# Mutating a minibinder against a SAICAR synthetase domain protein

The binder covers a stretch of target surface where a β-strand runs alongside an α-helix, with mostly nonpolar side chains between them. The target is a SAICAR synthetase/ADE2 N-terminal domain-containing protein from Bilateria, and the sequence may be just one domain of it.

Target sequence: MFGIKTHFIRKQDDKSFVARNCAMVPIEWVTRRIATGSFLKRNPGVNEGYRFCPPKLETFYKDDANHDPQWSTEQLIEAKLKCGSVTIGPEEVQIMLRTTRTVFEILEKAWASLNCSLIDMKVEYGVDLQTGVAHSSYPEAPVGL

Starting binder: MRIFVDVTYADRRGKIRNVSEELDVDSSVLFNMELEDLLRELAKRMRSKYLAEIVKEYAEERR

This is the structural model for those sequences.
């Protein structure tokens, strides 16, 4: 629980705002253009450098004790993860999948303009914590992340 | 909503590099801007970090 916050506090060396507290969705959303690293260890028989067309999307549950097992989309939905006041259900999973895909597409094009090639990308999402101090208010923002 | 992005890439010399950034998106900001515009700004920040690294490396190579 306490380790989540230390990863999300931004440094003040750029134009970013001071980080707000958030509840992290404990999933690592990985998109791969090129087969390298841990993918090859999990998938013997795939040649290093194999190019995925379209890019391959993988999701891992962040659980250091169990070496971050890979989860299917169905496992994500069935887990009904709770992050702050938000439950991560089918709609939330689809939004995060689509967003992850879009991030990769935009970043891959941006790097290609510099003659650089994306290999893989890792994304994590955080849900803003409700400020329930004196007001005990619930977020009115759409659950659709 | 916070989006943390970590990218591994090959630069034009083939060197493997890594860069990370985050995007903080409020519900009100989402309604005022398309998500793609926010992601393009994120990409600019990440590319700037790469370019800054390259400038430093070229300067060191010339010493």
């Amino acid at each position: 629980m306490f380790g989540i916050k230390t990863h999300f506090i931004r440094k003040q060396d750029d134009k970013s705002f001071v980080a707000r507290n958030c509840a992290m969705v404990p999933i690592e959303w990985v998109t791969r253009r090129i087969a390298t690293g841990s993918f090859l260890k999990r998938n013997p028989g795939v040649n290093e450098g194999y190019r995925f067309c379209p890019p391959k999307l993988e999701t891992f549950y962040k659980d250091d004790a169990n070496h971050d097992p890979q989860w299917s989309t169905e496992q994500l939905i069935e887990a009904k993860l709770k992050c702050g006041s938000v439950t991560i259900g089918p709609e939330e999973v689809q939004i995060m999948l689509r967003t992850t895909r879009t991030v990769f597409e935009i970043l891959e094009k941006a790097w290609a303009s510099l003659n650089c090639s994306l290999i893989d990308m890792k994304v994590e999402y955080g849900v803003d914590l409700q400020t329930g101090v004196a007001h005990s208010s619930y977020p009115e923002a759409p659950v659709g992340l | 909503m916070r989006i943390f992005v970590d990218v591994t890439y090959a630069d034009r010399r083939g060197k493997i590099r890594n860069v990370s950034e985050e995007l903080d998106v409020d519900s009100s900001v989402l309604f005022n801007m398309e998500l793609e515009d926010l992601l393009r700004e994120l990409a600019k920040r990440m590319r700037s970090k790469y370019l800054a690294e390259i400038v430093k490396e070229y300067a060191e190579e010339r010493r």

The 63-residue binder pairs its first strand with the target's strand and lays its second helix against the target's helix. All structures and binding outcomes here are computed, not measured. Each design is compared with the working design, the best so far, which is initially the starting binder.

## Met1→Leu and Val5→Leu

Both sit in the binder's first strand. Met1 touches target Tyr125 and Leu145 and makes a backbone hydrogen bond to Asp128, while Val5 meets target Val103, Met121 and Val123. Introducing the two leucines sharply decreases predicted affinity. The binder moves, Leu1 only grazes the target, and Leu5 loses Val103. Losing the terminal contacts or crowding position 5 could each be responsible.

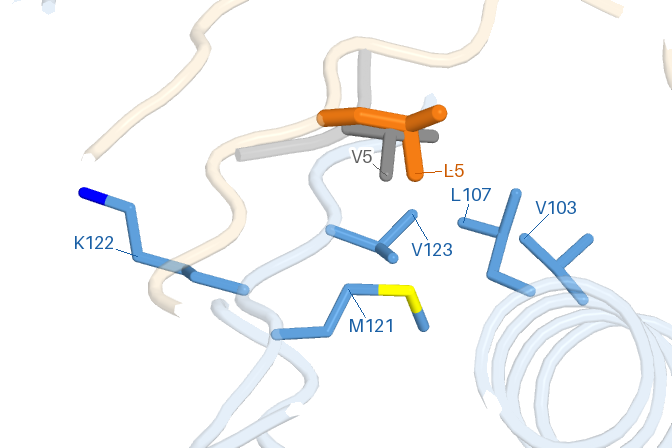
Val5→Leu near target Val103, Met121 and Val123, with the old side chain gray, the new one orange and target residues blue. Each close-up shows one of several predicted models, with close polar atoms joined by dashes; the discussion ignores those that don't recur across predictions.

## Ile3→Trp

Binder Ile3, in the first strand, rests against target Tyr125. The binder bearing Trp3 is predicted to engage the target about as tightly as the working design does. The indole also reaches target Thr99 and Val103, but binder Val5 loses Val103, so the gain may be only a trade.

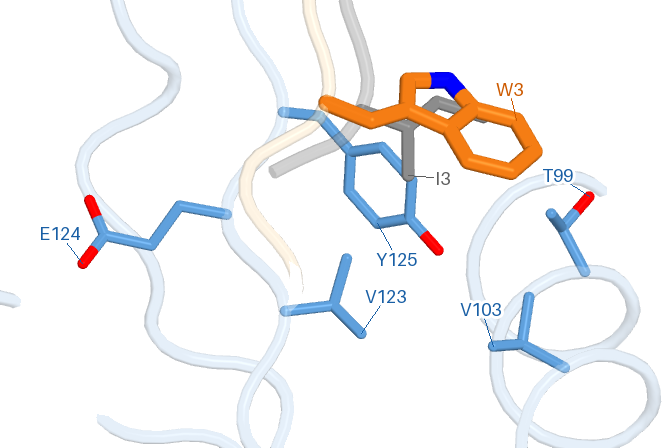
Ile3→Trp with target Thr99, Val103 and Tyr125.

## Glu21→Lys

Glu21, in the binder's second strand, has no lasting contact with the target. With Lys21 installed, the design is predicted to be an inferior binder. Lysine finds no partner either, yet the binder settles differently, losing contacts with target Val103, Ile106 and Ile119 while gaining others. Any effect of the charge reversal appears indirect.

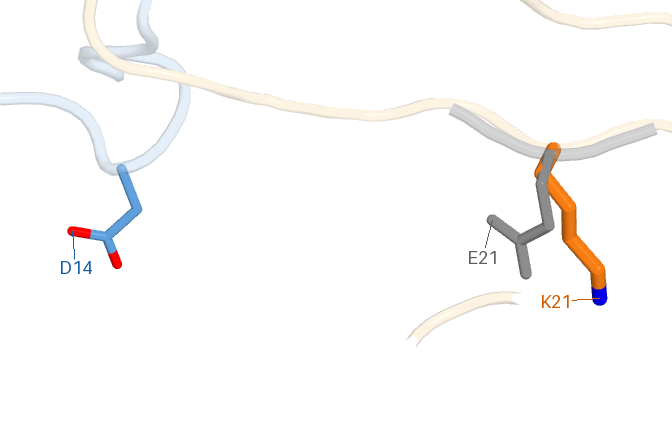
Glu21→Lys with target Asp14.

## Met1→Leu and Asp24→Leu

Binder Met1 touches target Tyr125, Leu145 and Asp128. Binder Asp24, in the second strand, forms a salt bridge with target Arg20 but lies near the like-charged Asp128. If the binder acquires both leucines, the modelled complex is much less stable. Each only brushes the target, and the salt bridge disappears. Both designs containing Leu1 fare badly, which casts suspicion on it, though it is never tested alone.

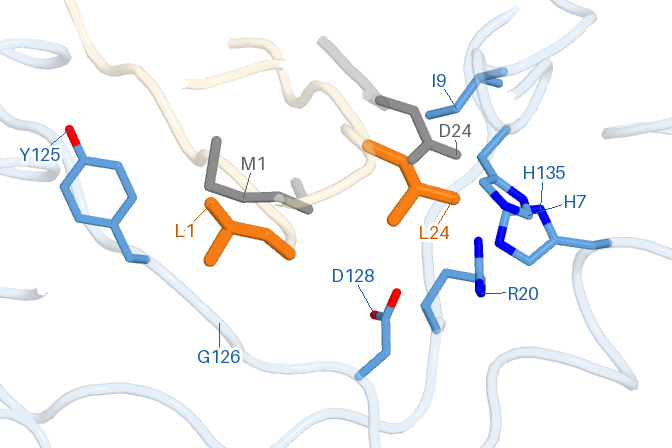
Met1→Leu and Asp24→Leu with target Arg20, Tyr125 and Asp128.

## Ala10→Glu

Binder Ala10, late in the first strand, shares a backbone hydrogen bond with target Ser117. Introducing Glu10 leaves predicted affinity essentially unchanged. The bond persists, presumably because glutamate offers the same backbone groups, and the carboxylate adds no contact.

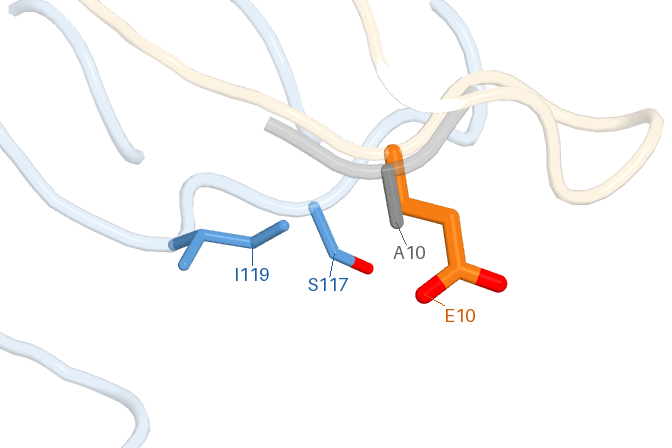
Ala10→Glu beside target Ser117 and Ile119.

## Asp6→Glu and Ile16→Met

Binder Asp6 pairs through its backbone with target Lys122, and Ile16, in the binder's second strand, touches target Ile119. The binder bearing both mutations is expected to hold the target about as tightly as the working design does. Met16 keeps its contact, and the longer Glu6 adds a salt bridge to Lys122. Competition from water may leave that ion pair worth little.

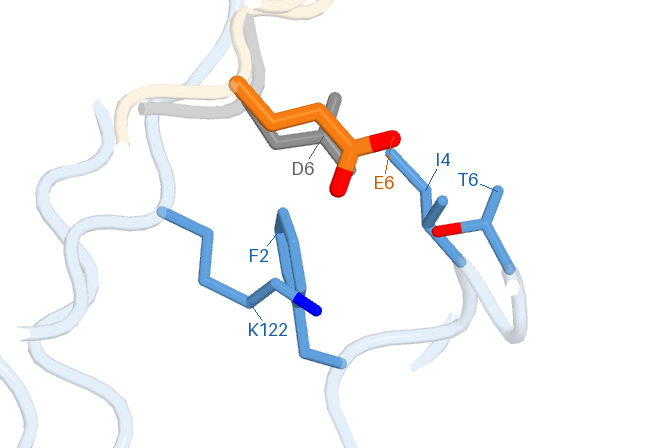
Asp6→Glu with target Lys122 and nearby Phe2, Ile4 and Thr6.

## Glu22→Asp and Asp26→Pro

Neither Glu22, in the binder's second strand, nor Asp26, in the following loop, stays in contact with the target. With both mutations installed, the design is a predicted equivalent binder. The new residues also stay clear of the interface, which probably explains the tolerance.

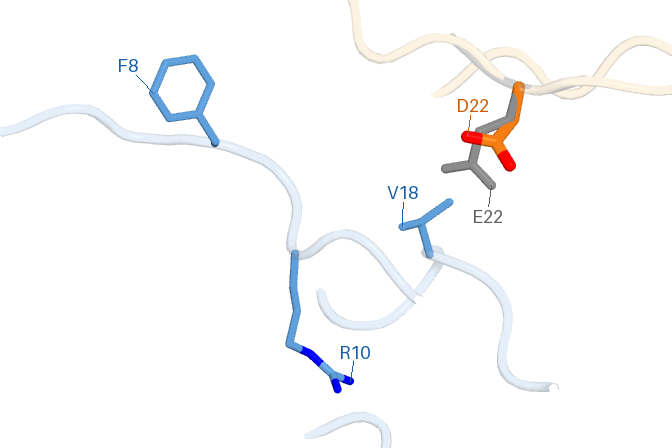
Glu22→Asp with target Phe8, Arg10 and Val18.

## Asp11→Glu

Asp11 ends the binder's first strand and lightly touches target Asn115 and Cys116. If the binder acquires Glu11, the complex is predicted to be less stable. Glutamate grazes the same residues, and binder Ala10 even gains target Ile119, so the contacts do not explain the decline.

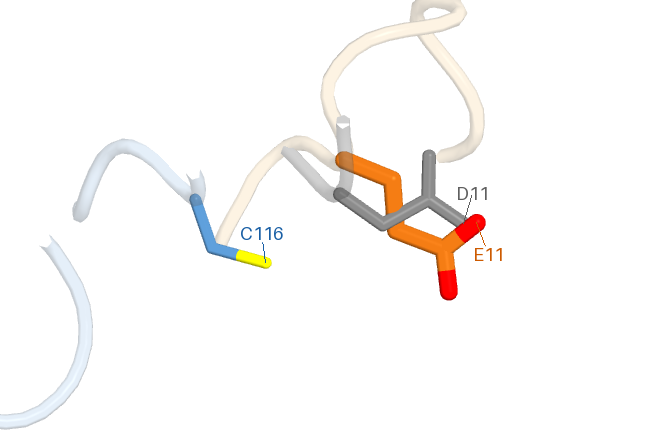
Asp11→Glu beside target Cys116.

## Tyr9→Ile

Tyr9, in the binder's first strand, lies against target Trp111 and Leu118. Introducing Ile9 leaves predicted affinity about where it was. Isoleucine retains Trp111 and gives up Leu118, while the binder gains contacts from Ala10 to target Ile119 and from Arg40 to target Ile106. An aromatic ring seems dispensable here.

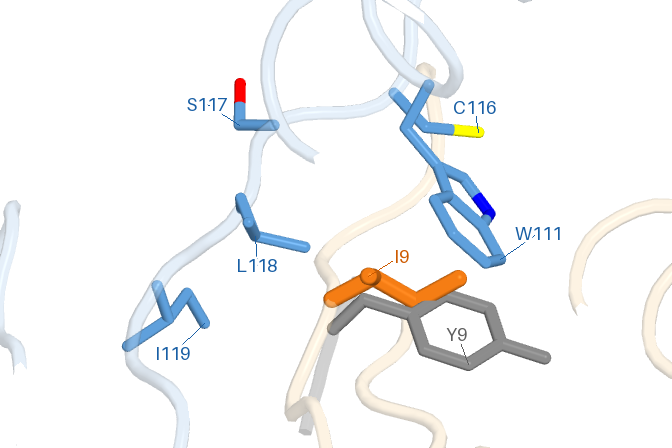
Tyr9→Ile among target Trp111, Cys116 and Leu118.

## Tyr9→Val

Here the binder's tyrosine, with its contacts to target Trp111 and Leu118, gives way to a still smaller residue. The binder bearing Val9 is predicted to engage the target more tightly, and it becomes the working design. Valine touches target Trp111 and Cys116, and binder Val7 and Tyr50 now reach Trp111 too. Like isoleucine, valine is β-branched and suits a strand, but its smaller size may let neighbors close around the tryptophan.

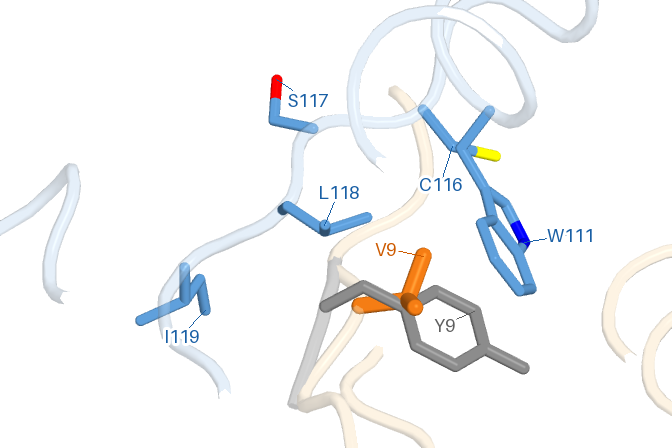
Tyr9→Val among target Trp111, Cys116 and Leu118.

## Arg40→Phe and Ala43→Leu

In the binder's second helix, Arg40 touches target Ile106, and Ala43 skims target Ile106, Leu107 and Ala110. With both mutations installed, the model gives an inferior binder. Phe40 finds no stable partner, while Leu43 presses against Leu107 and Ala110. The binder is displaced, and its first strand loses contacts with target Tyr125, Val103 and Cys116. Leucine may wedge the helices apart, but the two effects cannot be separated.

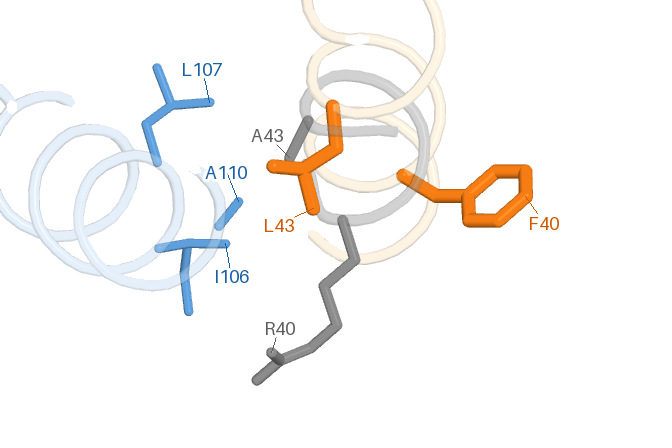
Ala43→Leu and Arg40→Phe facing target Ile106, Leu107 and Ala110.

## Val9→Lys and Glu36→Asp

Binder Val9 touches target Trp111 and Cys116, and Glu36, in the binder's second helix, brushes target Thr102 and Ile106. If the binder acquires both mutations, the predicted complex is far less stable. The binder cannot be placed reliably, so its new contacts are unknown. Forcing a charge into the nonpolar site at position 9 is a plausible cause, though aspartate could also weaken the helix.

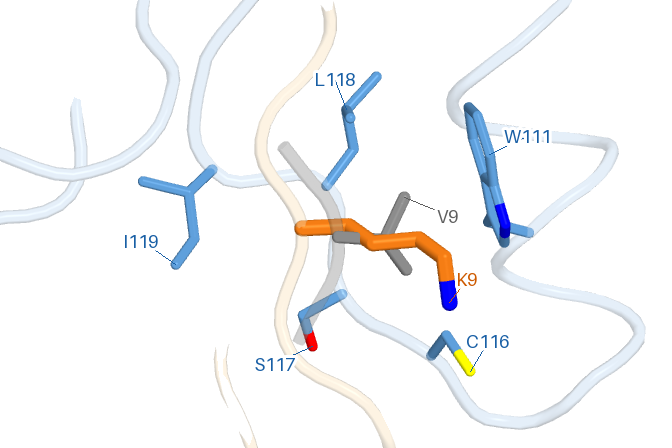
Val9→Lys with target Trp111, Cys116 and Leu118.

## Phe31→Glu

Phe31, in the binder's first helix, touches target Ile95 in the working design. Introducing Glu31 makes no clear difference to predicted affinity. Glutamate has no persistent contact, suggesting that the ring contributes little.

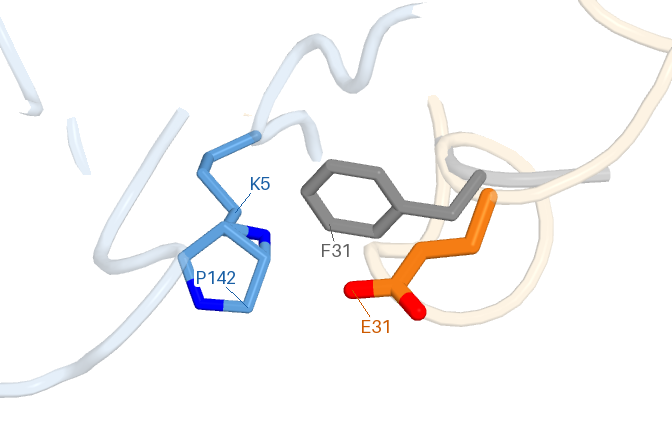
Phe31→Glu with target Lys5 and Pro142, the old binder overlaid on the new pose.

## Asp24→Gly and Tyr50→Phe

Binder Asp24 now sits near target Asp128 without its earlier salt bridge. Tyr50, in the binder's second helix, contacts target Trp111, Leu114 and Cys116. The binder bearing both mutations is predicted to bind about as tightly as the working design. Glycine removes the like-charge pairing, and Phe50 keeps the tyrosine's partners, so the hydroxyl appears unnecessary. Tolerance of Gly24 also adds to the earlier suspicion of Leu1.

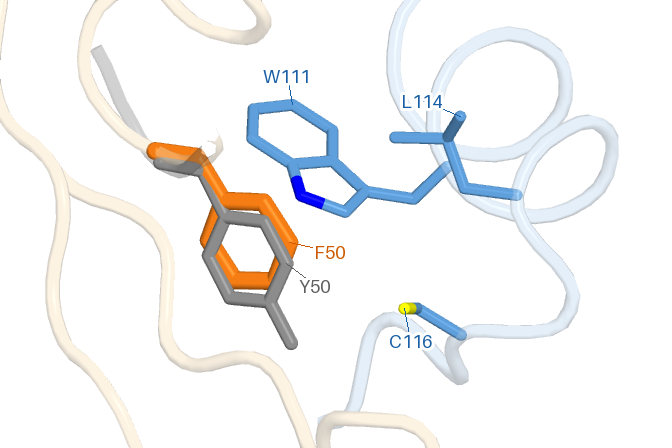
Tyr50→Phe against target Trp111, Leu114 and Cys116.

## Ala10→Leu and Arg47→Ile

Binder Ala10 bonds to the backbone of target Ser117 and touches Ile119. Arg47, in the binder's second helix, hydrogen-bonds to target Ser113 and touches Leu114. With both mutations installed, the design is predicted to be a superior binder and becomes the working design. Leu10 keeps alanine's partners, while Ile47 gives up the hydrogen bond and lies against target Ala110, Trp111 and Leu114. Better nonpolar coverage at either position could explain the gain, and neither mutation is tested alone.

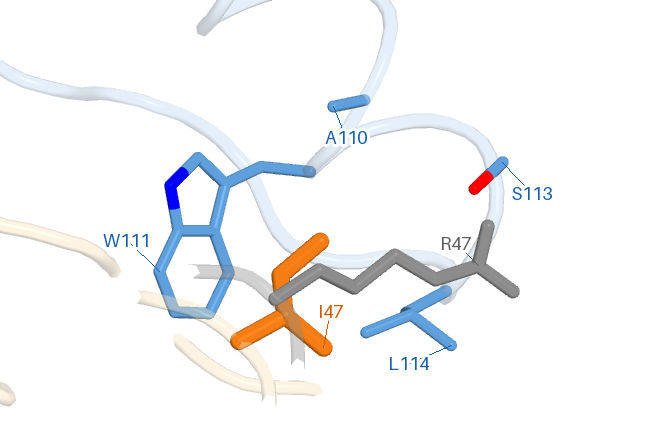
Arg47→Ile with target Ala110, Trp111, Ser113 and Leu114.

## Leu10→Pro and Leu35→Val

Binder Leu10 pairs with target Ser117 and touches Ile119, while Leu35, in the binder's second helix, just reaches target Thr99. If the binder acquires both mutations, the modelled complex is about as stable as before. Proline, lacking an amide hydrogen, loses the Ser117 bond but keeps Ile119, and Val35 falls out of contact. The end of the strand pairing appears forgiving.

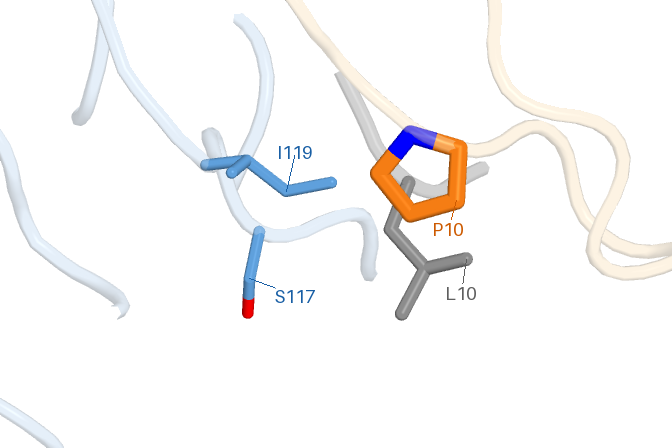
Leu10→Pro beside target Ser117 and Ile119.

## Phe4→Tyr and Thr8→Asn

In the binder's first strand, Phe4 touches target Phe8, Met24 and Glu124, and Thr8 touches target Ile119 and hydrogen-bonds to Asp120. Introducing both mutations leaves predicted affinity roughly unchanged. Tyr4 loses Phe8 and Asn8 loses its side-chain contact with Ile119, but the Asp120 bond and the backbone pairing of both residues survive, which probably preserves the fit.

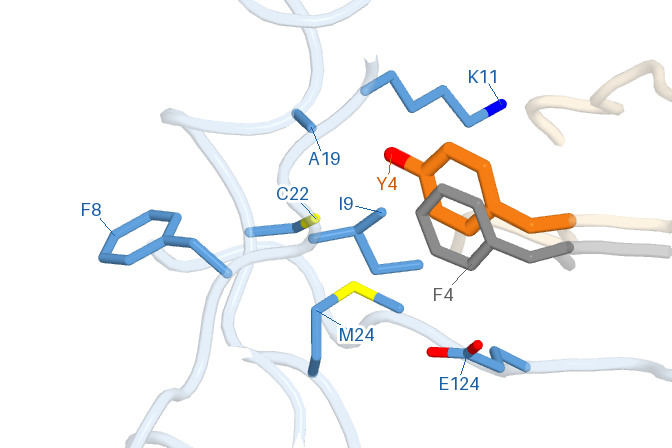
Phe4→Tyr with target Phe8, Met24 and Glu124.

## Arg2→Trp and Leu39→Gln

Binder Arg2 touches target Cys22 and pairs with the backbone of Gly126. Leu39, in the binder's second helix, sits against target Thr102, Val103 and Ile106. The binder bearing both mutations is predicted to engage the target less tightly than the working design does. Trp2 spreads onto target Lys5, His7, Met24 and Glu124, but Gln39 loses Thr102 and binder Val5 loses Val103. A polar amide against a nonpolar patch may be the cost, although the bulky tryptophan could share responsibility.

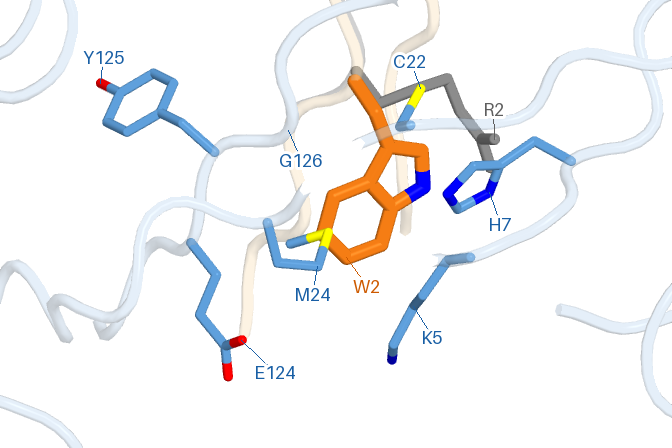
Arg2→Trp with target Lys5, His7, Cys22, Met24 and Glu124.

## The resulting binder

The best design overall carries Tyr9→Val, Ala10→Leu and Arg47→Ile. It is predicted to bind far better than the starting binder, with a confidently modelled interface.

Final binder: MRIFVDVTVLDRRGKIRNVSEELDVDSSVLFNMELEDLLRELAKRMISKYLAEIVKEYAEERR

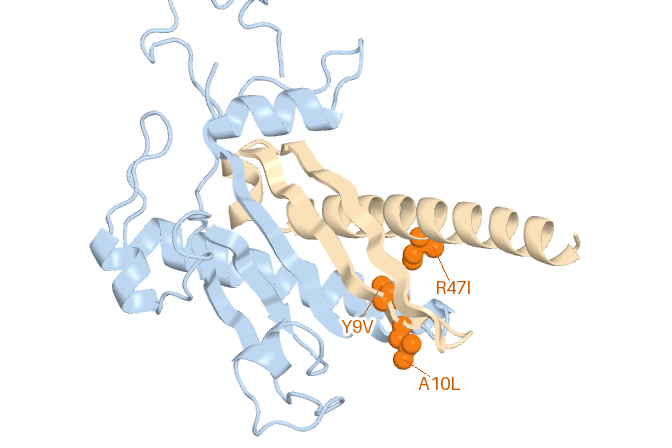
The final complex, with the target pale blue, the binder pale orange and side chains that differ from the start as orange spheres.

## What this target wants from a binder

The predictions favor a binder strand whose backbone pairs with target Ser117 through Gly126, with binder Val5 and Val7 facing the nonpolar surface of target Val103, Leu118, Met121 and Val123. The clearest preference is a small nonpolar residue at binder position 9, beside target Trp111, where valine outperforms tyrosine and isoleucine.

On the binder's second helix, they favor nonpolar side chains: Leu39 against target Val103 and Ile106, Ile47 (introduced together with Leu10) against target Ala110, Trp111 and Leu114, and either tyrosine or phenylalanine at position 50. Binder positions 10, 22, 26 and 31 accept varied chemistry.

The predictions disfavor Lys21 and Glu11 in the binder. Evidence from paired mutations also cautions against replacing Met1 with leucine, enlarging positions 5 or 43, and putting charged or polar groups at 9 or 39. Extra contacts from a large side chain or a new salt bridge do not by themselves promise better predicted binding.